# Fitting a nanobody to the helical surface of ParA

The starting design is a nanobody that sits across two helices of the chromosome partitioning protein ParA from Stenotrophomonas, and against the loop between them.

Target sequence: MDTKLTRAELNDRLDDLKARAAIIAKSSPAGEQAQEVAGEAEVLEQYVATQDHRYFHDQVEAIIRDAGMVEPEAGNE

Starting nanobody: EVQLQASGGGLVQAGGSLRLSCAASGRISGLYESAWFRQAPGKEREFVTAIGWDGDQTSYTDSVKGRFTISRDNAKNTVYLEMNSLKPEDTAVYYCATLVPSPPGGGRPPRRDLYWGQGTQVTVSS

The predicted pose of the binder on its target:
């Protein structure tokens, strides 16, 4: 039976997402960078425990912002 | 499936040099980007350098600019990190990472798969 991630395991997966974002920031067109990161976050979300959902979403937004990416779906203006 | 093998770490005195290698094997198809990260004891993993698929686009964290050089040999599917003028603060486990395009799948922007190598220890003593 699949189990949800602990906060520590979630933080490890968020560290991987940060690493992905750092690499992407150097290589992808600015308009698509955040969309790629958000897509990977959607896969990860399946394993996020209910009590960590707000924390998770806040961390994903921070990762995108800190990498200097243009946010998708927000009209990037 | 891609496997990454990092090697070349060791103990070196300050001012010395090391060259790390990251050899990729398995299903490396298409163009891929590579990077080195490092993690010192008690610290979070940090970005060190990245190289684009053709070797022309490189980036470096400020603390290593002018001292570290990333390069690649696409015939061997291997990425190198030449480290010169090493300092004790460069002591860390170094990890290579590769972002490999997934096969095309449905009109979305291409996904890329992230793979990590095992770490190789670099220790710089005074």
């Amino acid at each position: 039976m699949d189990t949800k991630l602990t906060r520590a395991e979630l933080n490890d997966r968020l560290d991987d997402l940060k690493a992905r974002a750092a690499i992407i920031a150097k290589s992808s067109p600015a308009g698509e960078q955040a969309q790629e990161v958000a897509g990977e976050a959607e896969v990860l979300e399946q394993y996020v425990a209910t009590q960590d959902h707000r924390y998770f979403h806040d961390q994903v937004e921070a990762i995108i912002r800190d990498a200097g990416m243009v946010e998708p779906e927000a009209g990037n203006e | 499936e891609v496997q990454l093998q990092a090697s070349g770490g060791g103990l070196v005195q300050a001012g010395g040099s090391l060259r790390l290698s990251c050899a990729a094997s398995g299903r490396i198809s298409g163009l891929y980007e590579s990077a080195w990260f490092r993690q010192a004891p008690g610290k979070e993993r940090e970005f060190v350098t990245a190289i684009g698929w053709d070797g022309d686009q490189t980036s470096y964290t400020d603390s290593v600019k002018g001292r570290f050089t990333i390069s690649r040999d696409n015939a061997k599917n291997t990425v190198y990190l030449e480290m010169n003028s090493l300092k004790p603060e460069d002591t860390a486990v170094y990890y290579c990472a590769t972002l490999v395009p997934s096969p095309p799948g449905g009109g979305r922007p291409p996904r890329r798969d992230l793979y990590w190598g095992q770490g190789t220890q670099v220790t710089v003593s005074s």

Residues are numbered sequentially along each chain, without an antibody numbering scheme. All structures and binding effects here are computed predictions; nothing has been measured.

The binder's Ala35, Phe37 and Leu99 gather around the target's Ile23. Its Phe47 and Ser59 rest on the target's Lys26, and its Trp116 meets the target's Asp16 and Ala19. From CDR3, Arg111 and Arg112 form salt bridges with the target's Glu40 and Glu36, respectively.

Each step makes replacements in the binder and compares the result with the incumbent, the best design so far.

## Step 1: A35E + L114I

Ala35 in CDR1 lies against the target's Ile23, and Leu114 in CDR3 against its Asp16.

Predicted affinity falls sharply, and the starting design stays. The variant cannot be placed reliably. A charged glutamate probably suits the hydrophobic Ile23 poorly, although the altered branching at 114 may contribute.

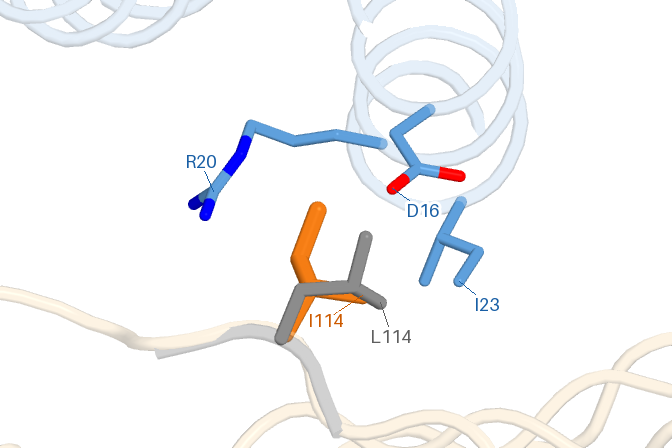
L114I overlaid on the earlier pose near target Asp16, Arg20 and Ile23, with the old side chain gray, the new one orange and target residues blue. Here and below, any dashes link polar atoms that lie close in one sampled model; the discussion ignores those that don't recur across predictions.

## Step 2: E33D + S59G

Glu33 in CDR1 touches and hydrogen bonds to the target's Ser27. Ser59 in CDR2 leans on the target's Lys26.

Predicted affinity rises, and both replacements enter the incumbent. Asp33 hydrogen bonds to the target's Ser27 and Ser28, while Gly59 only grazes Lys26. The binder's Gln57 settles against Ser27, and its Arg112 gives up a hydrogen bond to Ser28. The shorter acid may fit these serine hydroxyls better, but its effect cannot be separated from the glycine's.

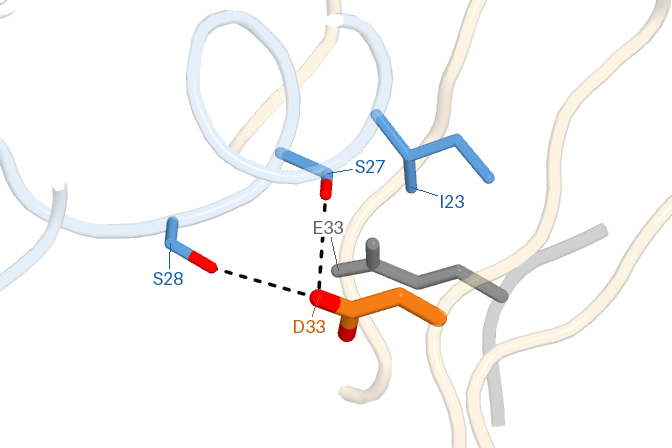
E33D with target Ile23, Ser27 and Ser28.

## Step 3: A50L + T58S

Both positions are in CDR2. Ala50 contacts the target's Ile23, and Thr58 just brushes its Lys26.

The result is a large fall in predicted affinity, with no dependable pose, so the pair is dropped. Leucine is chemically compatible with Ile23, but there may be too little room where an alanine already makes contact.

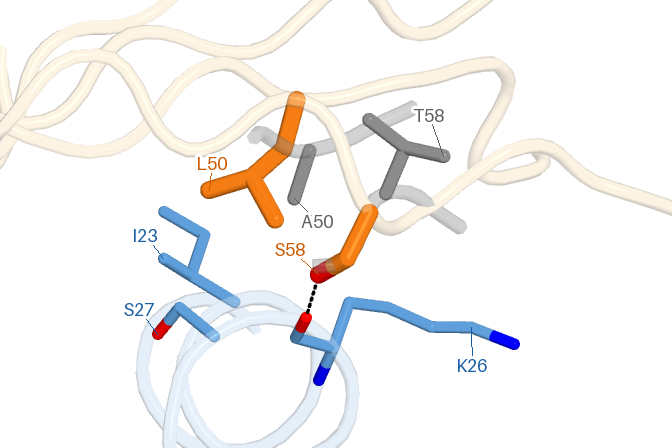
A50L and T58S with target Ile23, Lys26 and Ser27.

## Step 4: P109V + R111S + L114Y

In CDR3, Pro109 has no lasting contact, Arg111 pairs with the target's Glu40, and Leu114 touches its Asp16.

The incumbent stands, as predicted affinity falls steeply and the binding geometry becomes uncertain. Serine cannot supply the salt bridge, which is one plausible cause. The bulkier tyrosine and a loop freed from proline's constraint are others.

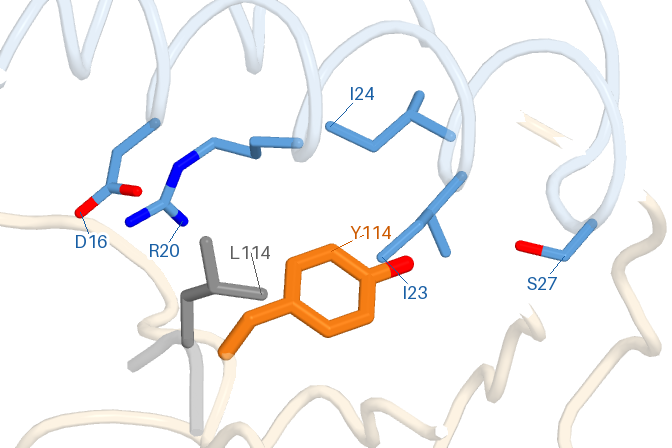
L114Y overlaid on the earlier pose, with target Asp16, Arg20, Ile23, Ile24 and Ser27.

## Step 5: Q57S + R112K

Gln57 in CDR2 rests on the target's Ser27. Arg112 forms a salt bridge with the target's Glu36 and a backbone hydrogen bond with its Arg20.

Predicted affinity falls, and neither replacement is kept. Lys112 preserves both interactions, whereas Ser57 scarcely reaches the target's Lys26 and Ser27. Lost packing at 57 is the visible difference, though lysine may also be an imperfect substitute.

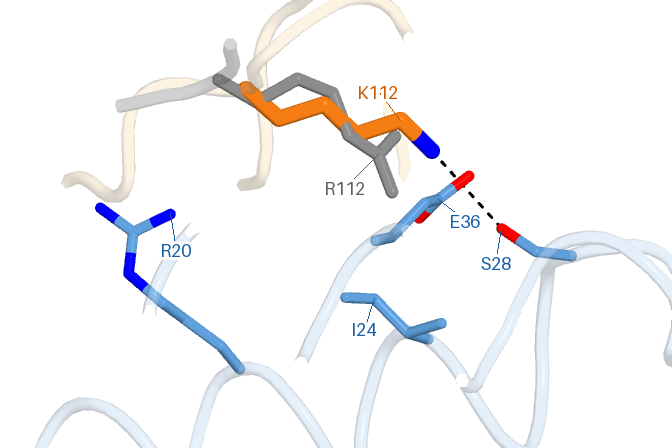
R112K with target Arg20, Ile24, Ser28 and Glu36.

## Step 6: D33R + R112L

Asp33 hydrogen bonds to the target's Ser27 and Ser28, while Arg112 engages its Glu36 and Arg20.

Here predicted affinity falls, leaving the incumbent in place. Arg33 takes over the bridge to Glu36 and bonds to Ser28, but loses the Ser27 hydrogen bond. Leu112 touches the target's Glu40 and makes backbone hydrogen bonds with it and Arg20. Nearby packing shifts too, with the binder's Leu114 moving from Asp16 to Arg20. Supplying the charge from another loop apparently does not replace the original arrangement.

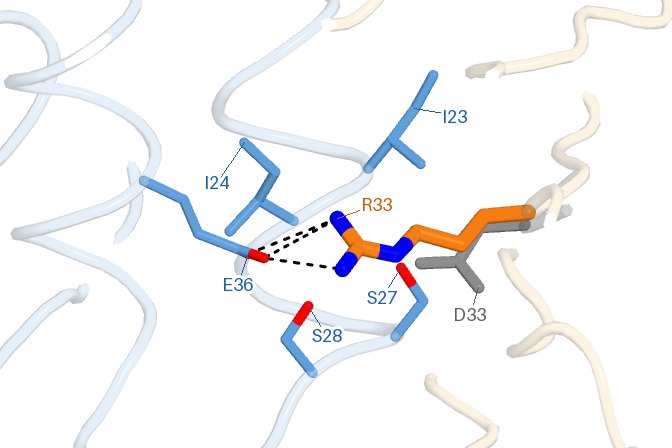
D33R with target Ile23, Ile24, Ser27, Ser28 and Glu36.

## Step 7: D33V + I51L + G59R

Asp33 bonds to the target's serine pair. In CDR2, Ile51 and Gly59 make only glancing contact with the target's Ser27 and Lys26, respectively.

Predicted affinity falls a long way, no convincing pose emerges, and the variant is discarded. Valine's side chain cannot hydrogen bond, and arginine would bring positive charge close to Lys26. Either could be responsible.

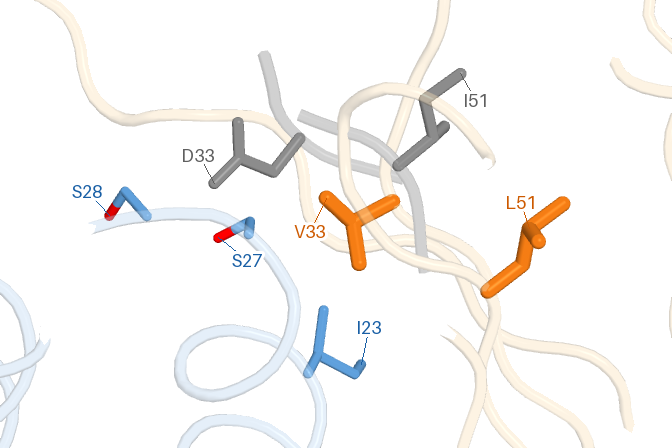
D33V and I51L with target Ile23, Ser27 and Ser28.

## Step 8: D33Y + I51D + G59A

The same positions change: Asp33 at the target's serines, Ile51 at the edge of Ser27, and Gly59 at the edge of Lys26.

This set is rejected after a steep fall in predicted affinity, with its placement unresolved. Tyrosine may crowd the serines. Position 51 usually points into a nanobody's core, so aspartate there could also disturb the fold.

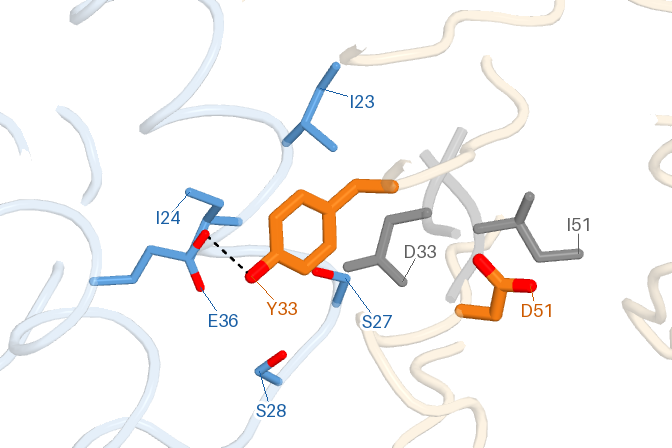
D33Y and I51D with target Ile23, Ile24, Ser27, Ser28 and Glu36.

## Step 9: R111D + R112L

These neighboring arginines pair with the target's Glu40 and Glu36.

Predicted affinity falls heavily, and both arginines stay. Asp111 finds no persistent partner, and Leu112 keeps only the backbone hydrogen bond with the target's Arg20. The binder's Leu114 gains contact with Arg20, but its Leu99 leaves Ile24. The likely cost is losing both salt bridges while presenting an acid to an acidic helix.

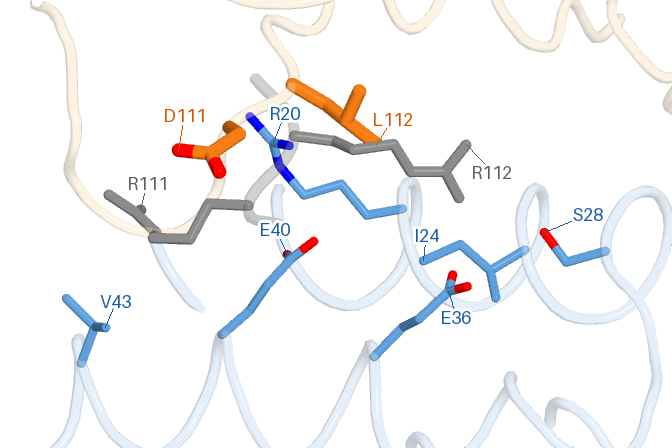
R112L and R111D with target Arg20, Ile24, Ser28, Glu36, Glu40 and Val43.

## Step 10: D33N + T58I + P109E

Asp33 bonds to the target's Ser27 and Ser28, Thr58 skims its Lys26, and Pro109 has no regular partner.

A large fall in predicted affinity rules out the combination, which has no well-defined pose. Asparagine can still hydrogen bond, so position 33 need not be the cause. Glu109 might instead be repelled by the target's glutamates.

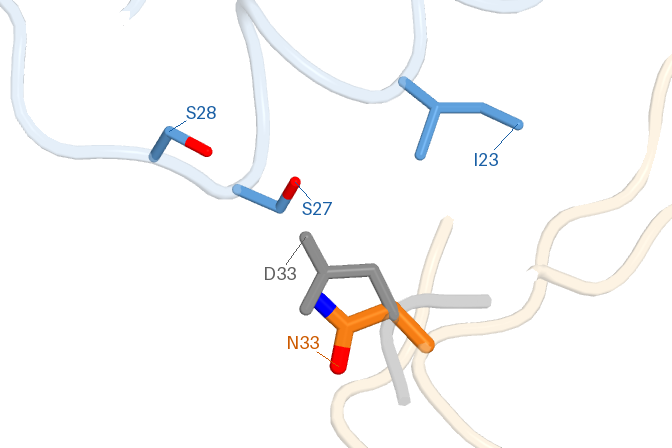
D33N with target Ile23, Ser27 and Ser28.

## Step 11: G52S + Q57R

In CDR2, Gly52 hardly meets the target's Ser27, while Gln57 lies against it.

Predicted affinity rises, making this variant the incumbent. Ser52 now rests on Ser27, and Arg57 stretches along the target's Ser27, Ser28 and Pro29. The binder's Arg112 also regains its hydrogen bond to Ser28. Together, a small addition and a long, flexible side chain seem to cover the target's loop more fully.

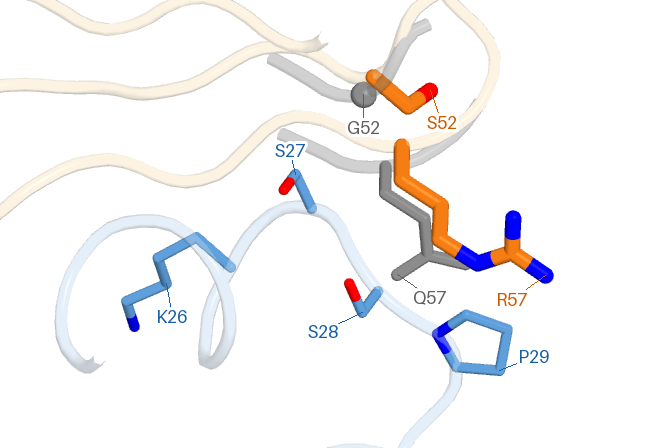
Q57R and G52S with target Lys26, Ser27, Ser28 and Pro29.

## Step 12: S52T + R57Y

Ser52 sits against the target's Ser27, and Arg57 runs from there to Pro29.

Predicted affinity falls sharply and the pose becomes unreliable, so serine and arginine remain. Threonine's extra methyl group may not fit, or a rigid ring may follow the target's loop less well than arginine does.

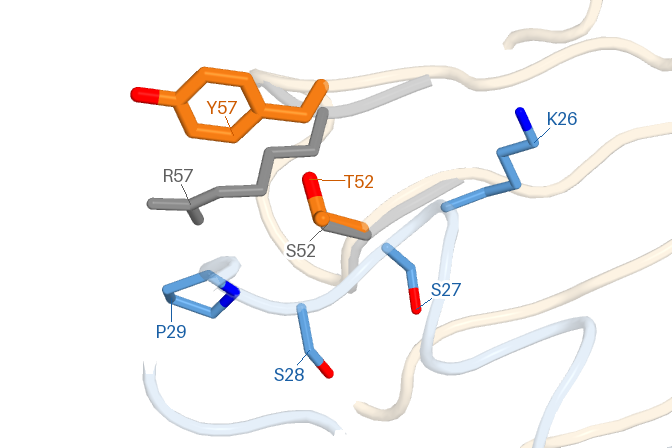
R57Y and S52T overlaid on the earlier pose, with target Lys26, Ser27, Ser28 and Pro29.

## Step 13: P104S + P110K

Neither of these CDR3 prolines makes sustained contact with the target.

The pair is set aside because predicted affinity falls markedly. Ser104 stays clear of the target, Lys110 only brushes its Glu40, and the binder's Arg111 loses the contact it has with Val43 in the incumbent. These small changes explain little, though removing prolines may alter the loop's shape.

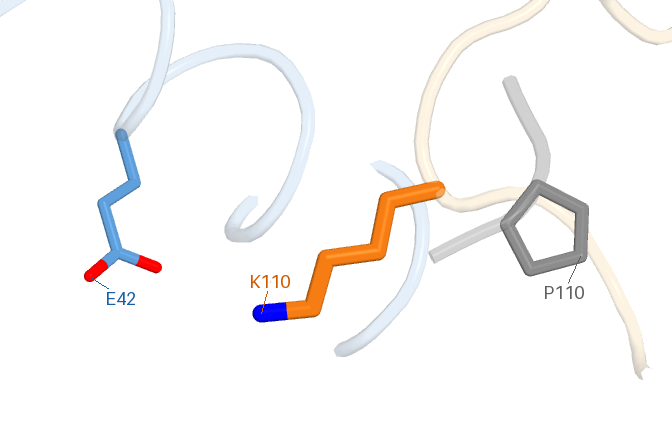
P110K near target Glu42, with the earlier binder overlaid on the new pose.

## Step 14: A35Y + R57M

Ala35 touches the target's Ile23, and Arg57 covers its Ser27, Ser28 and Pro29.

Again predicted affinity falls steeply, without a trustworthy pose, and the incumbent holds. Tyrosine, like glutamate in step 1, is much larger than alanine, which suggests limited space at 35. Methionine's lack of arginine's polar tip may matter as well.

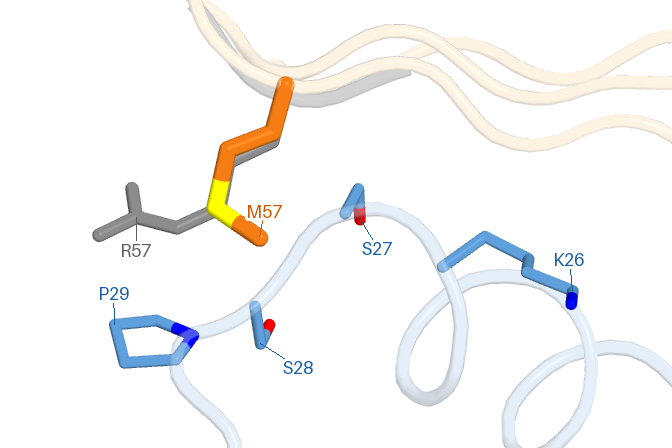
R57M overlaid on the earlier pose, with target Lys26, Ser27, Ser28 and Pro29.

## Step 15: L99F + R111N

Leu99 in CDR3 nestles among the target's Arg20, Ile23 and Ile24. Arg111 pairs with the target's Glu40 and touches its Val43.

Neither replacement survives: predicted affinity falls greatly, and the complex cannot be modelled with confidence. Phenylalanine may overfill leucine's space, while asparagine lacks arginine's reach and charge.

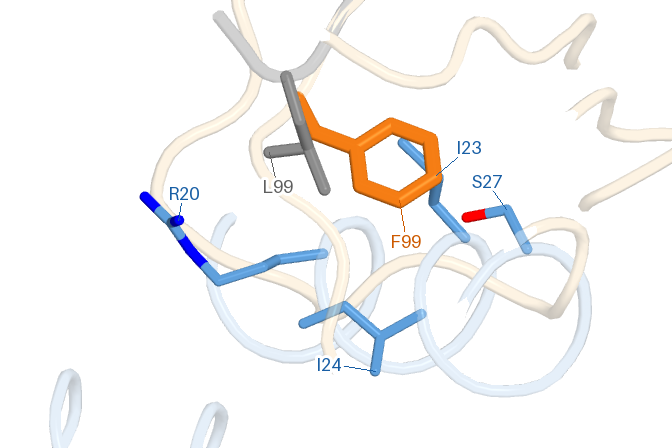
L99F overlaid on the earlier pose, with target Arg20, Ile23, Ile24 and Ser27.

## Step 16: I51A + G59K + R111F

Ile51 and Gly59 lightly touch the target's Ser27 and Lys26, respectively. Arg111 engages its Glu40 and Val43.

Predicted affinity falls far below the incumbent's, and the variant is dropped. Phe111 lies on Glu40 and Val43 but cannot form a salt bridge. Lys59 presses against Lys26, Ala51 remains marginal, and the binder's Leu114 gains contact with Arg20. The packing probably cannot offset a lost ion pair and like charges brought together.

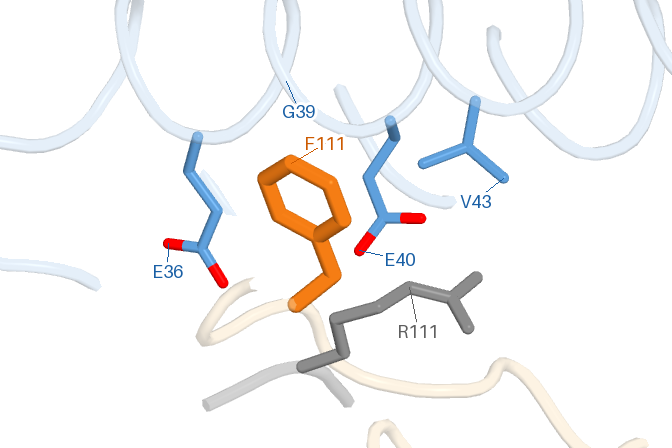
R111F with target Glu36, Gly39, Glu40 and Val43.

## Step 17: R108V + R112K

Arg108 in CDR3 has no consistent partner. Arg112 interacts with the target's Arg20, Ser28 and Glu36.

Predicted affinity falls, so the incumbent is unchanged. Val108 stays off the target, and Lys112 keeps the Arg20 and Glu36 interactions but loses Ser28. The binder's Arg111 releases Glu40 and Val43, Leu99 leaves Ile24, and Leu114 reaches Arg20. Taken with step 5, this suggests that arginine's broader head suits position 112 better, although neither step isolates it.

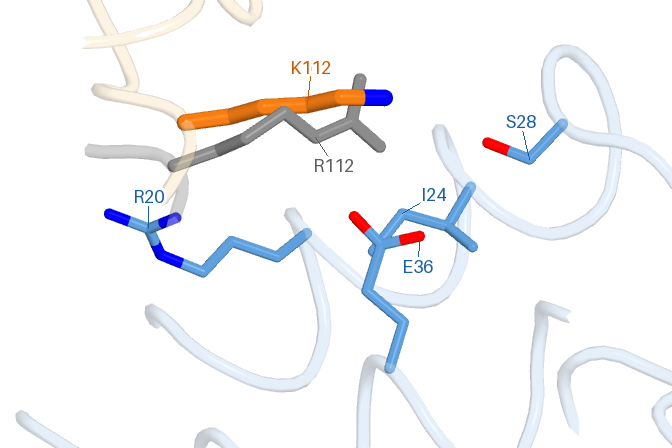
R112K with target Arg20, Ile24, Ser28 and Glu36.

## Step 18: W53S + P104S + P110K

Trp53 in CDR2 and the two CDR3 prolines all lack stable contact with the target.

Predicted affinity rises, and all three replacements are kept. Lys110 lies against the target's Glu36, while the binder's Pro109 gains contact with Gln35 and its Arg111 with Glu40. Neither new serine settles on the target. Only W53S distinguishes this variant from step 13, so it makes the difference in this background. Its own contacts do not explain why; removing the large ring may let the loops rearrange.

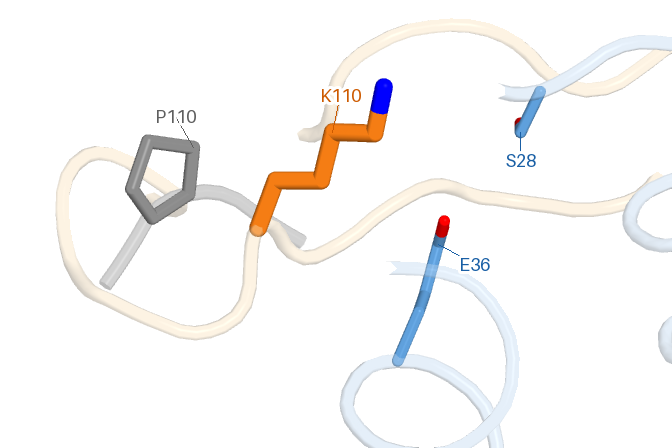
P110K with target Ser28 and Glu36.

## The best design

The design from step 18 is the best overall, with a confidently modelled interface and predicted affinity far above the start. It carries E33D + G52S + W53S + Q57R + S59G + P104S + P110K.

Final nanobody: EVQLQASGGGLVQAGGSLRLSCAASGRISGLYDSAWFRQAPGKEREFVTAISSDGDRTGYTDSVKGRFTISRDNAKNTVYLEMNSLKPEDTAVYYCATLVPSPSGGGRPKRRDLYWGQGTQVTVSS

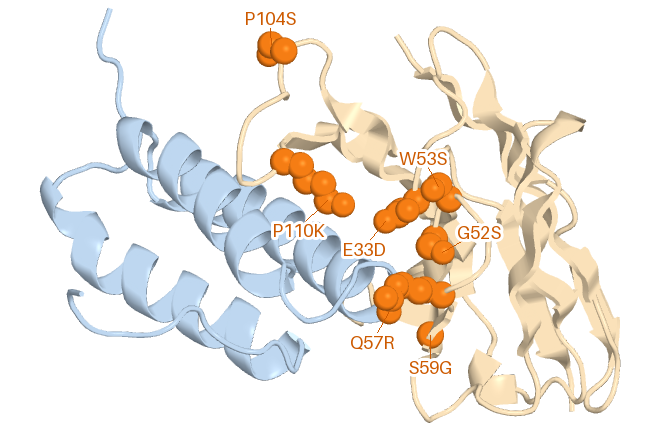
The whole final complex, with the target pale blue, the binder pale orange and side chains that differ from the start as orange spheres.

## What this target wants from a binder

The predictions favor a close hydrophobic fit around the target's Ala19, Ile23 and Ile24, supplied by the binder's Ala35, Phe37, Ala50, Leu99 and Trp116. Leu114 and Phe47 flank this patch. Every variant that enlarges position 35, 50 or 99 does far worse.

At the target's Ser27, Ser28 and Pro29, they favor a short hydrogen-bond acceptor at binder position 33, a small serine at 52 and a long arginine at 57. Beside the target's Lys26, glycine at 59 is tolerated, whereas variants with a positive charge there fare badly.

For the target's Glu36 and Glu40, they favor arginines at binder positions 112 and 111, and disfavor variants with acidic or uncharged substitutes. Lysine at 110 with serine at 104 is favored only alongside serine at 53. Because the replacements come in groups, these preferences are best supported as combinations.